Target, a polymer-forming cytoskeletal protein from Alphaproteobacteria (possibly a single domain of it): MKFMLLTAAAATALIGESALAQSRSVDMSGIVVDWSGDVEGNGEFSAAAIDVDGSFGGNLVLSGAAIDARARVGGRLSADGGAIDFEGAVSGPAEFNGGAVDIEASFGDHVEINAGALGVDRDSVFAGDVDIAAGALHFSGRVEGRLMAEVGDAEFDGVAVGPIEISAERRRGMFNRRDRSEITIAGQIQQGGSVCAHEVIFESGAEVTGTLTVTADEMPEYPAGFDSSNIRFVERDGESCR

Starting design, a 76-residue helical minibinder: SEVNEKLVEIMSEIVEKVEKGEVDEELIEKMLELFKKYSPEELSDASYEVMSEGYDYEVSERFMDVYFEVFKLLKQ

Predicted starting complex, target first:
Amino acid sequence: MKFMLLTAAAATALIGESALAQSRSVDMSGIVVDWSGDVEGNGEFSAAAIDVDGSFGGNLVLSGAAIDARARVGGRLSADGGAIDFEGAVSGPAEFNGGAVDIEASFGDHVEINAGALGVDRDSVFAGDVDIAAGALHFSGRVEGRLMAEVGDAEFDGVAVGPIEISAERRRGMFNRRDRSEITIAGQIQQGGSVCAHEVIFESGAEVTGTLTVTADEMPEYPAGFDSSNIRFVERDGESCR
Amino acid sequence: SEVNEKLVEIMSEIVEKVEKGEVDEELIEKMLELFKKYSPEELSDASYEVMSEGYDYEVSERFMDVYFEVFKLLKQ
Repeated sequence: MKFMLLTAAAATALIGESALAQSRSVDMSGIVVDWSGDVEGNGEFSAAAIDVDGSFGGNLVLSGAAIDARARVGGRLSADGGAIDFEGAVSGPAEFNGGAVDIEASFGDHVEINAGALGVDRDSVFAGDVDIAAGALHFSGRVEGRLMAEVGDAEFDGVAVGPIEISAERRRGMFNRRDRSEITIAGQIQQGGSVCAHEVIFESGAEVTGTLTVTADEMPEYPAGFDSSNIRFVERDGESCR
Repeated sequence: SEVNEKLVEIMSEIVEKVEKGEVDEELIEKMLELFKKYSPEELSDASYEVMSEGYDYEVSERFMDVYFEVFKLLKQ
């Protein structure tokens, strides 16, 4: 009788020891993937619903509709989904592509995010550069590298240790001749940079060190106690940010 | 690749109800039907298209909640 099971548990147990299964990669697909484990190699998961909890010494690839992952990734992370909730740590580069993306994780290398809507939790830390394209951005994390974002709207209440570059233009302009994009700054910017939107708003808690060029249709109002000496205002006379 | 226009229309209607706070069992069942009919790639692409239209972050969180409610039903 031929043994037709090719699951990591069944196939690996027949070929070798439990340790061999953990030293190899895992590749699963289906309607629902529910994985919990630690492997030295790569993980690759494809399903409508993905629930992954574990460690991967190599790369992790997630492709699904709903992705809920708690993972420590030694290599590269790639996640594509309709809704992505990612928590953990990634030592290598990371790429997220999703409709709605929520991140609470530490990243050791470059991160690229393309999302309809993106939320980055305050416990998130980015050791390298971060490149974002999003319809709506709420960024509360800490970025050691350069933060670059092209958005419809943004709220930044995190910590940018490196320079920032945030450009906001509304993609929903069919009913309005003027761009109504908004960037709200309530966090710390430690090496300046540039922001451009229809309106740039500084809220309580904002702090800017290094020159921040603010390109907007009107001069921002600053909260009480805000040191605006680092702000360089450029009027955006109704044009795009380019 | 190509975005499924019918799926985008349906998903846009779902997000409009989410924005109004009208998330109920009927809406969850509608999303579950989409999971059964369309591939993960089609669902992901449509979600990106719809959510790129500049909804508030609260709407994004509620939309994610709808996805994960369907997730729970599929796991049963």

The site is a face of strands and loops rich in alanine and glycine, bordered by the target's Asp34, Asp51, Asp68, Asp85 and Asp102. The binder covers it mainly with helices 3 and 4, joined by Phe35 from helix 2. Every structure and binding outcome described here is a computational prediction, not a measurement. Each candidate carries substitutions in the binder and is compared with the baseline, the best design up to that point.

The candidate Y48F/L74V is predicted to bind the target far more loosely than the starting design. In helix 3, Tyr48 lies against target Gly98, Asn114, Ala115 and Gly116, whereas phenylalanine, lacking the hydroxyl, keeps only Ala115 and Gly116. In helix 4, Leu74 grazes target Ile31, Val32 and Ala49, and valine settles on Ala49. The binder's Met51 and Tyr67 also lose some packing. Reduced coverage of the face may explain the result, but neither substitution is tested alone. Both are discarded.

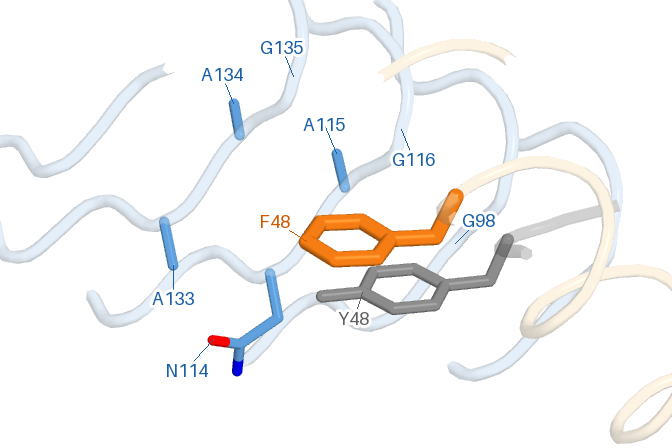
Y48F near target Gly98, Asn114, Ala115 and Gly116, with the old side chain in gray, the new one in orange and target residues in blue. Here and below, any dashes link polar atoms that lie close in one sampled model; the text follows the consensus of the predictions, so the two can differ.

The F35V mutant shows enhanced binding in the prediction. Phe35 of helix 2 rests on target Ala65 and Ala66, and valine retains only Ala65. Elsewhere, the binder's Pro40 reaches target Ser63, Ser44 gains a hydrogen bond to the backbone of target Asn97, and Leu74 packs on target Ala49, although Tyr48 leaves target Gly98. A smaller hydrophobic side chain may let the neighbouring helices seat better on this shallow surface. Val35 enters the baseline.

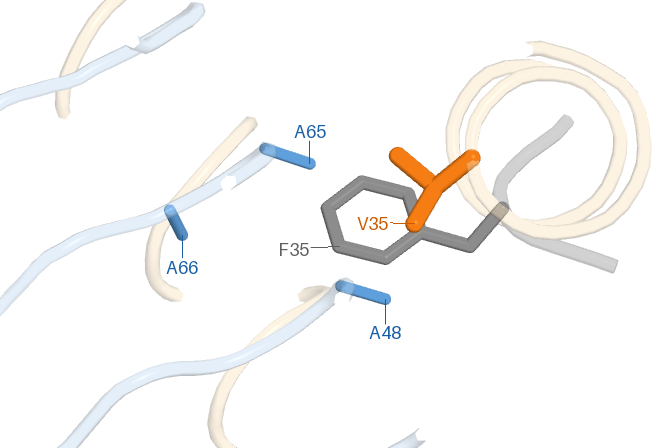
F35V beside target Ala48, Ala65 and Ala66.

The computed binding call for F68W/F71Y is a large loss. Both positions lie in helix 4. Tryptophan meets the same target residues as Phe68, namely Ala66, Ile67, Asp68 and Asp85. Tyrosine adds a hydrogen bond to target Asp51 but gives up the packing of Phe71 on target Ile50 and Asp68, and the binder's Leu74 comes off target Ala49. The extra bulk may disturb a close fit, though the two effects cannot be separated. Both phenylalanines stay.

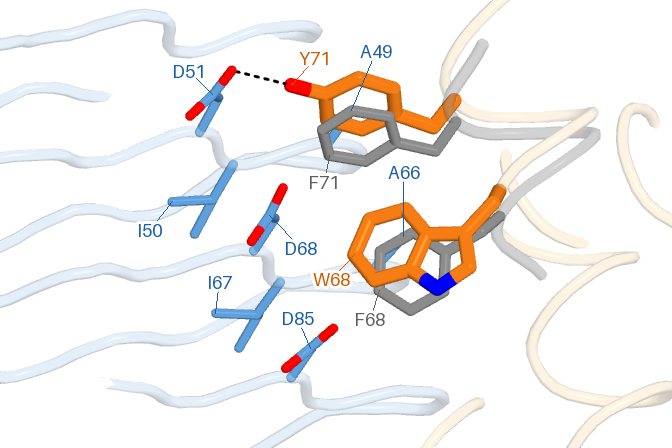
F68W/F71Y against target Ala49, Ile50, Asp51, Ala66, Ile67, Asp68 and Asp85.

M64K/L73I is expected to boost binding. Met64 of helix 4 packs on target Ala83, Ala100, Val101 and Asp102. Lysine keeps all but Val101 and forms salt bridges with target Asp85 and Asp102, while the binder's Glu61 now sits close to the like-charged Asp102. Position 73 makes no stable contact with the target as leucine or isoleucine. Lysine is chemically suited to a spot where alanines meet aspartates, but this paired change does not establish the source of the gain. Both substitutions are carried forward.

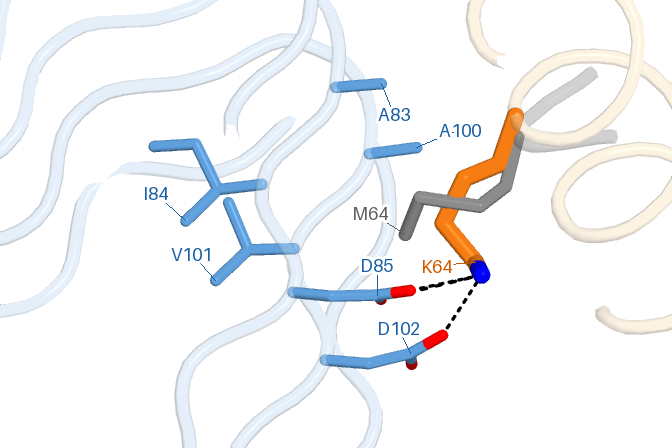
M64K among target Ala83, Asp85, Ala100, Val101 and Asp102.

The predicted effect of E53Q/S60T is to leave binding as it is. Glu53, in the loop after helix 3, brushes target Arg170 and Arg171, and glutamine brushes Arg172 instead. Ser60 of helix 4 only skims target Ala100 and Ala117, while threonine packs on Ala117. The binder's Tyr67 picks up target Ala66 as Lys64 loses target Ala83. These modest exchanges appear to balance, and neither substitution is kept.

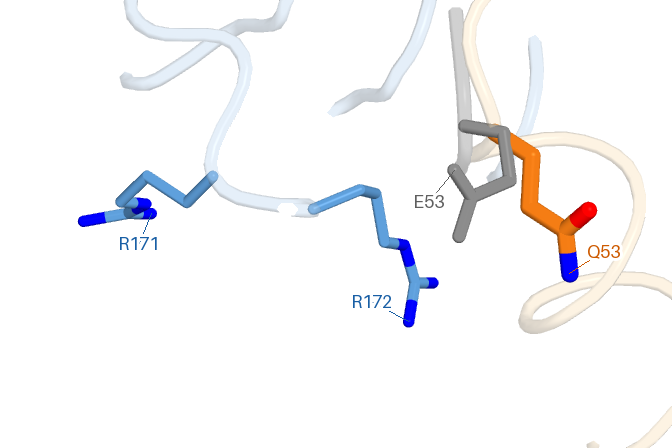
E53Q near target Arg171 and Arg172.

With Y67F, the binder is modelled to hold the target much more loosely. Tyr67 of helix 4 spans target Ala65, Gly82 and Ala83, and phenylalanine no longer reaches Ala65. New contacts from the binder's Val8 and Glu53 to target Phe175 and Asn176 do not compensate. This single substitution points to the importance of the hydroxyl, although no hydrogen bond from it to the target is seen and the lost packing hardly explains so large an effect. Tyr67 is retained.

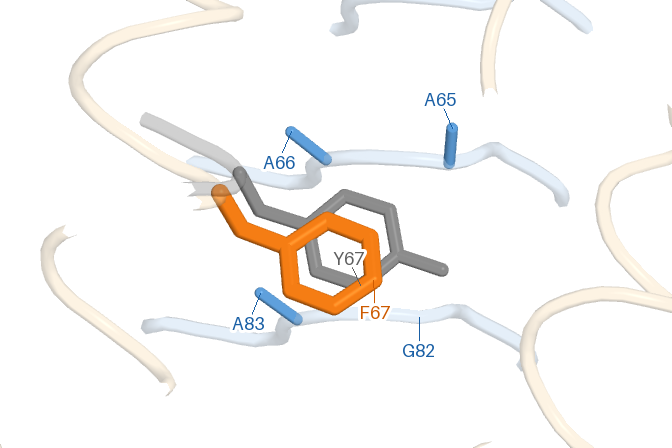
Y67F over target Ala65, Ala66, Gly82 and Ala83.

In the E61A mutant, predicted binding is preserved. Glu61 of helix 4 lies near target Asp102, and alanine removes this pairing of like charges without making a lasting contact of its own. The repulsion is presumably weak, perhaps because the neighbouring Lys64 on the binder offsets it. The baseline keeps Glu61.

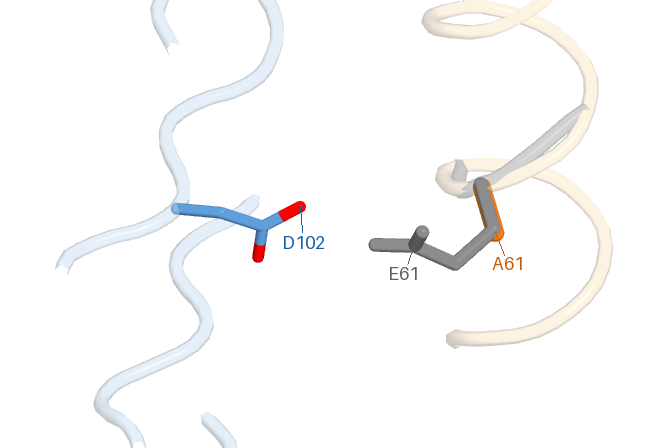
E61A near target Asp102.

For Y57R/F63N, the prediction is a large loss of binding. Tyr57 of helix 4 packs on target His138, and arginine keeps that contact while adding a salt bridge to target Glu155. Phe63 lightly touches target Gly82 and Ala100, whereas asparagine has no persistent contact. The whole binder shifts: its Val35 moves from target Ala65 to Ile31, and its Pro40 from target Ser63 and Gly64 to Ala47. Replacing aromatic rings with polar groups may undermine the support that positions helix 4, but either substitution could be responsible. Neither is adopted.

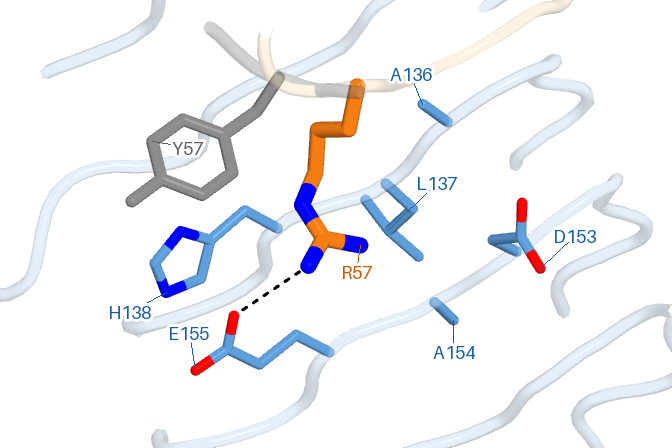
Y57R beside target His138 and Glu155.

P40A essentially leaves computed binding where it was. Pro40, early in helix 3, packs on target Ser63 and Gly64, and alanine keeps only Gly64. A small nonpolar side chain seems sufficient at this edge of the site. Proline remains in the baseline.

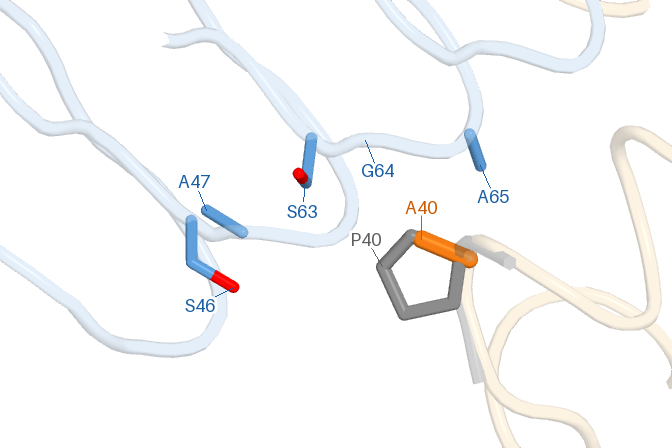
P40A next to target Ser63 and Gly64.

The modelled effect of S60G is to strengthen binding. Glycine, like serine, makes only glancing contact with target Ala100 and Ala117, but the binder's nearby Tyr57 now packs on target Leu118. Removing the side chain may let this end of helix 4 settle more favorably, despite the usual cost of glycine in a helix. Simple crowding is an incomplete explanation, since the larger threonine is tolerated alongside E53Q. Gly60 joins the baseline.

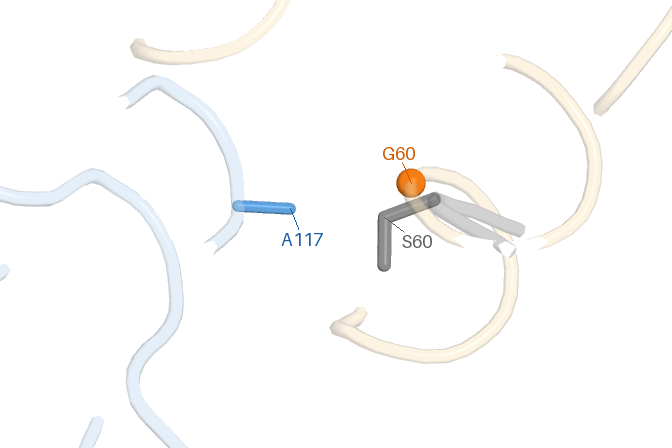
S60G facing target Ala117.

E19D/S52N is predicted to bind about as tightly as the baseline. Glu19 of helix 1 has no regular partner on the target, while aspartate forms a salt bridge with target Arg177. Ser52 of helix 3 skims target Ala115, Gly116 and Gly135, and asparagine hydrogen-bonds to the Gly135 backbone. Meanwhile, the binder's Met51 loses target Gly99. Polar contacts at the rim compete with water and may add little, or the lost packing may cancel them. The pair is set aside.

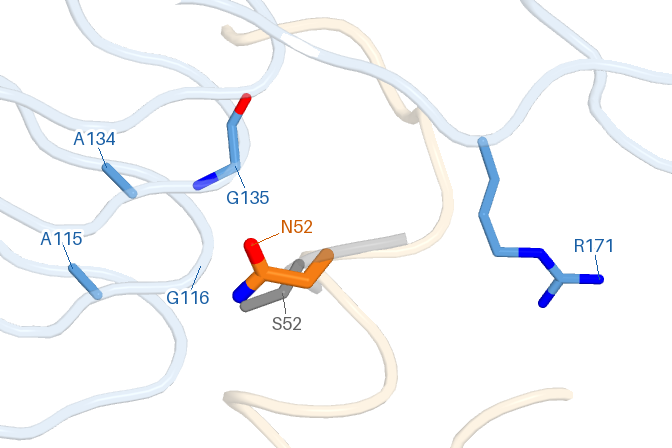
S52N near target Ala115, Gly116 and Gly135.

The K64L mutant retains its expected binding. Leucine packs on target Ala83, Ala100 and Asp102 as lysine does, but loses contact with Asp85 and cannot form either salt bridge. The hydrogen bond from the binder's Tyr57 to target Asp102 also disappears. Positive charge is thus dispensable here, possibly because leucine's hydrophobic packing compensates, and the earlier gain from M64K/L73I cannot simply be credited to salt bridges. Lys64 stays.

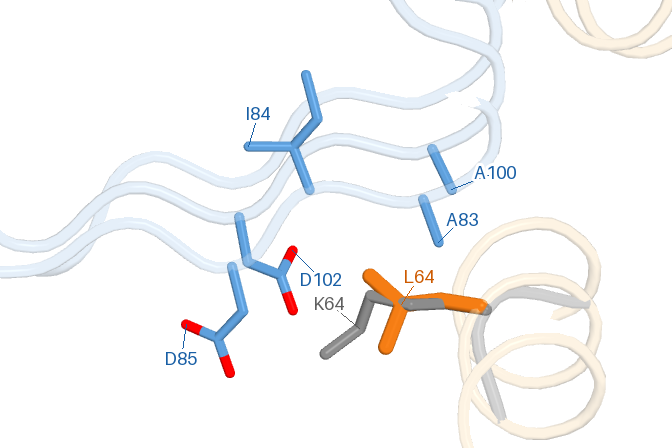
K64L among target Ala83, Asp85, Ala100 and Asp102.

The binding call for E16Q is no predicted change. Neither glutamate nor glutamine at this helix 1 position contacts the target consistently, so removing the charge probably has little to disturb. The baseline is unchanged.

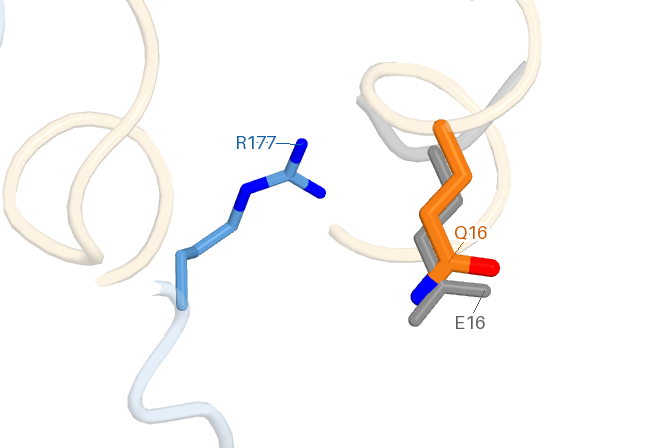
E16Q shown with target Arg177.

E49T likewise leaves modelled binding much as it was. Although position 49 adjoins Tyr48 in helix 3, neither glutamate nor threonine engages the target in a sustained way. The position appears to lie outside the binding face, and the substitution is not kept.

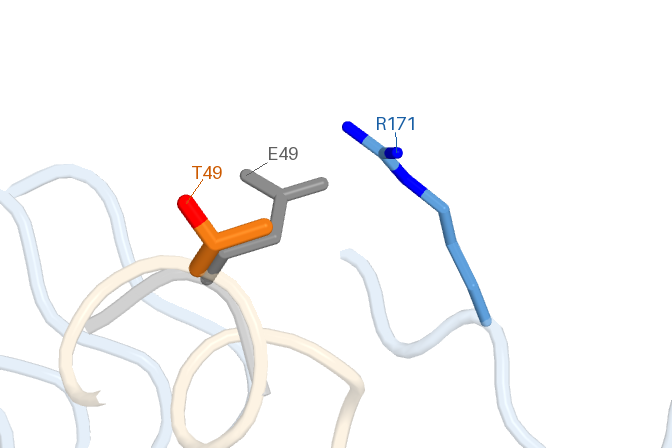
E49T shown with target Arg171.

E16D has no appreciable effect on computed binding. Unlike Glu16, the shorter aspartate forms a salt bridge with target Arg177. As with Asp19, reaching this arginine from helix 1 brings no evident benefit, plausibly because the pair is peripheral and exposed to water. Glu16 is retained.

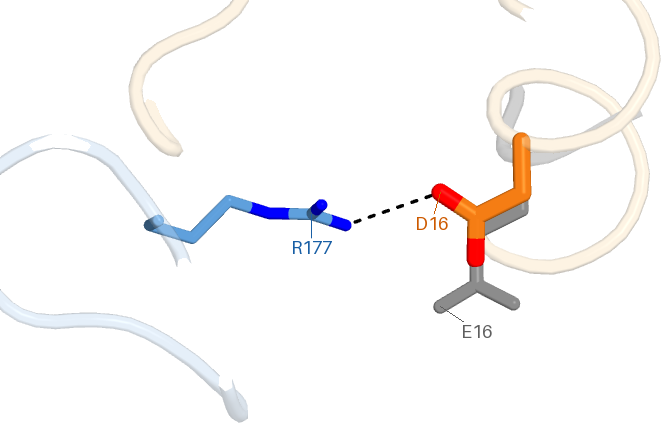
E16D beside target Arg177.

Applied to the baseline that now contains Gly60, P40A is again predicted to bind about equally well. This time alanine keeps both of proline's contacts, with target Ser63 and Gly64. The agreement between the two backgrounds suggests that the proline ring is not required, but there is no gain to carry forward.

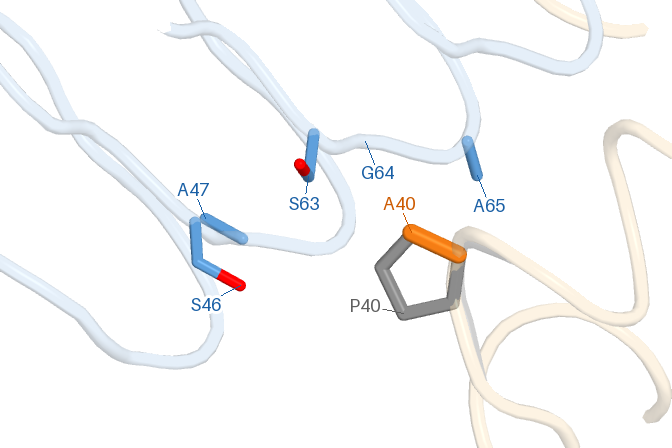
P40A against target Ser63 and Gly64.

The G54T mutant shows preserved binding in the model. Gly54, in the loop between helices 3 and 4, makes a backbone hydrogen bond to target Arg170. Threonine loses it and only brushes target Phe175 and Arg177, while the binder's Tyr55 gains packing on target Gly135, Gly152 and Arg170. The loop seems to exchange one set of contacts for a comparable one, and Gly54 stays.

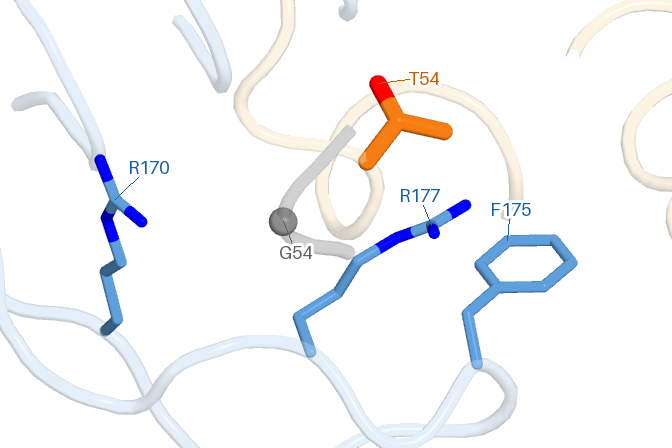
G54T near target Arg170, Phe175 and Arg177.

The best design overall carries F35V/S60G/M64K/L73I. It is predicted to bind far better than the starting design, and its interface is modelled with confidence.

Final sequence: SEVNEKLVEIMSEIVEKVEKGEVDEELIEKMLELVKKYSPEELSDASYEVMSEGYDYEVGERFKDVYFEVFKILKQ

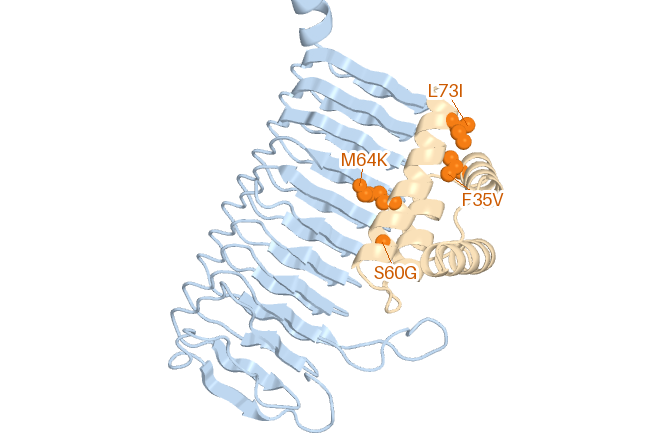
The final complex, with the target in pale blue, the binder in pale orange and side chains that differ from the start as orange spheres.

The predictions favor a binder that lays closely fitted hydrophobic and aromatic side chains across the target's alanines and glycines. Helix 4 carries much of the interface through Tyr57, Tyr67, Phe68, Phe71 and Leu74, with Lys75 pairing with target Asp34 and Asp51. Helix 3 contributes packing from Leu43, Tyr48 and Met51, and hydrogen bonds from Ser44 to the backbone of target Gly81 and Asn97. Of these positions, 67 has the most direct evidence, with tyrosine strongly preferred to phenylalanine.

Smaller residues are favored at two binder positions, valine over phenylalanine at 35 and glycine over serine at 60. Position 64 accepts lysine or leucine over the target's Ala83 and Ala100, and position 40 accepts proline or alanine. The predictions argue against removing the Tyr67 hydroxyl, trimming Tyr48 and Leu74 together, enlarging Phe68 and Phe71 together, or replacing both Tyr57 and Phe63 with polar residues. They give little reason to pursue extra polar contacts at the rim, such as salt bridges to target Arg177, and none to trade close packing for them.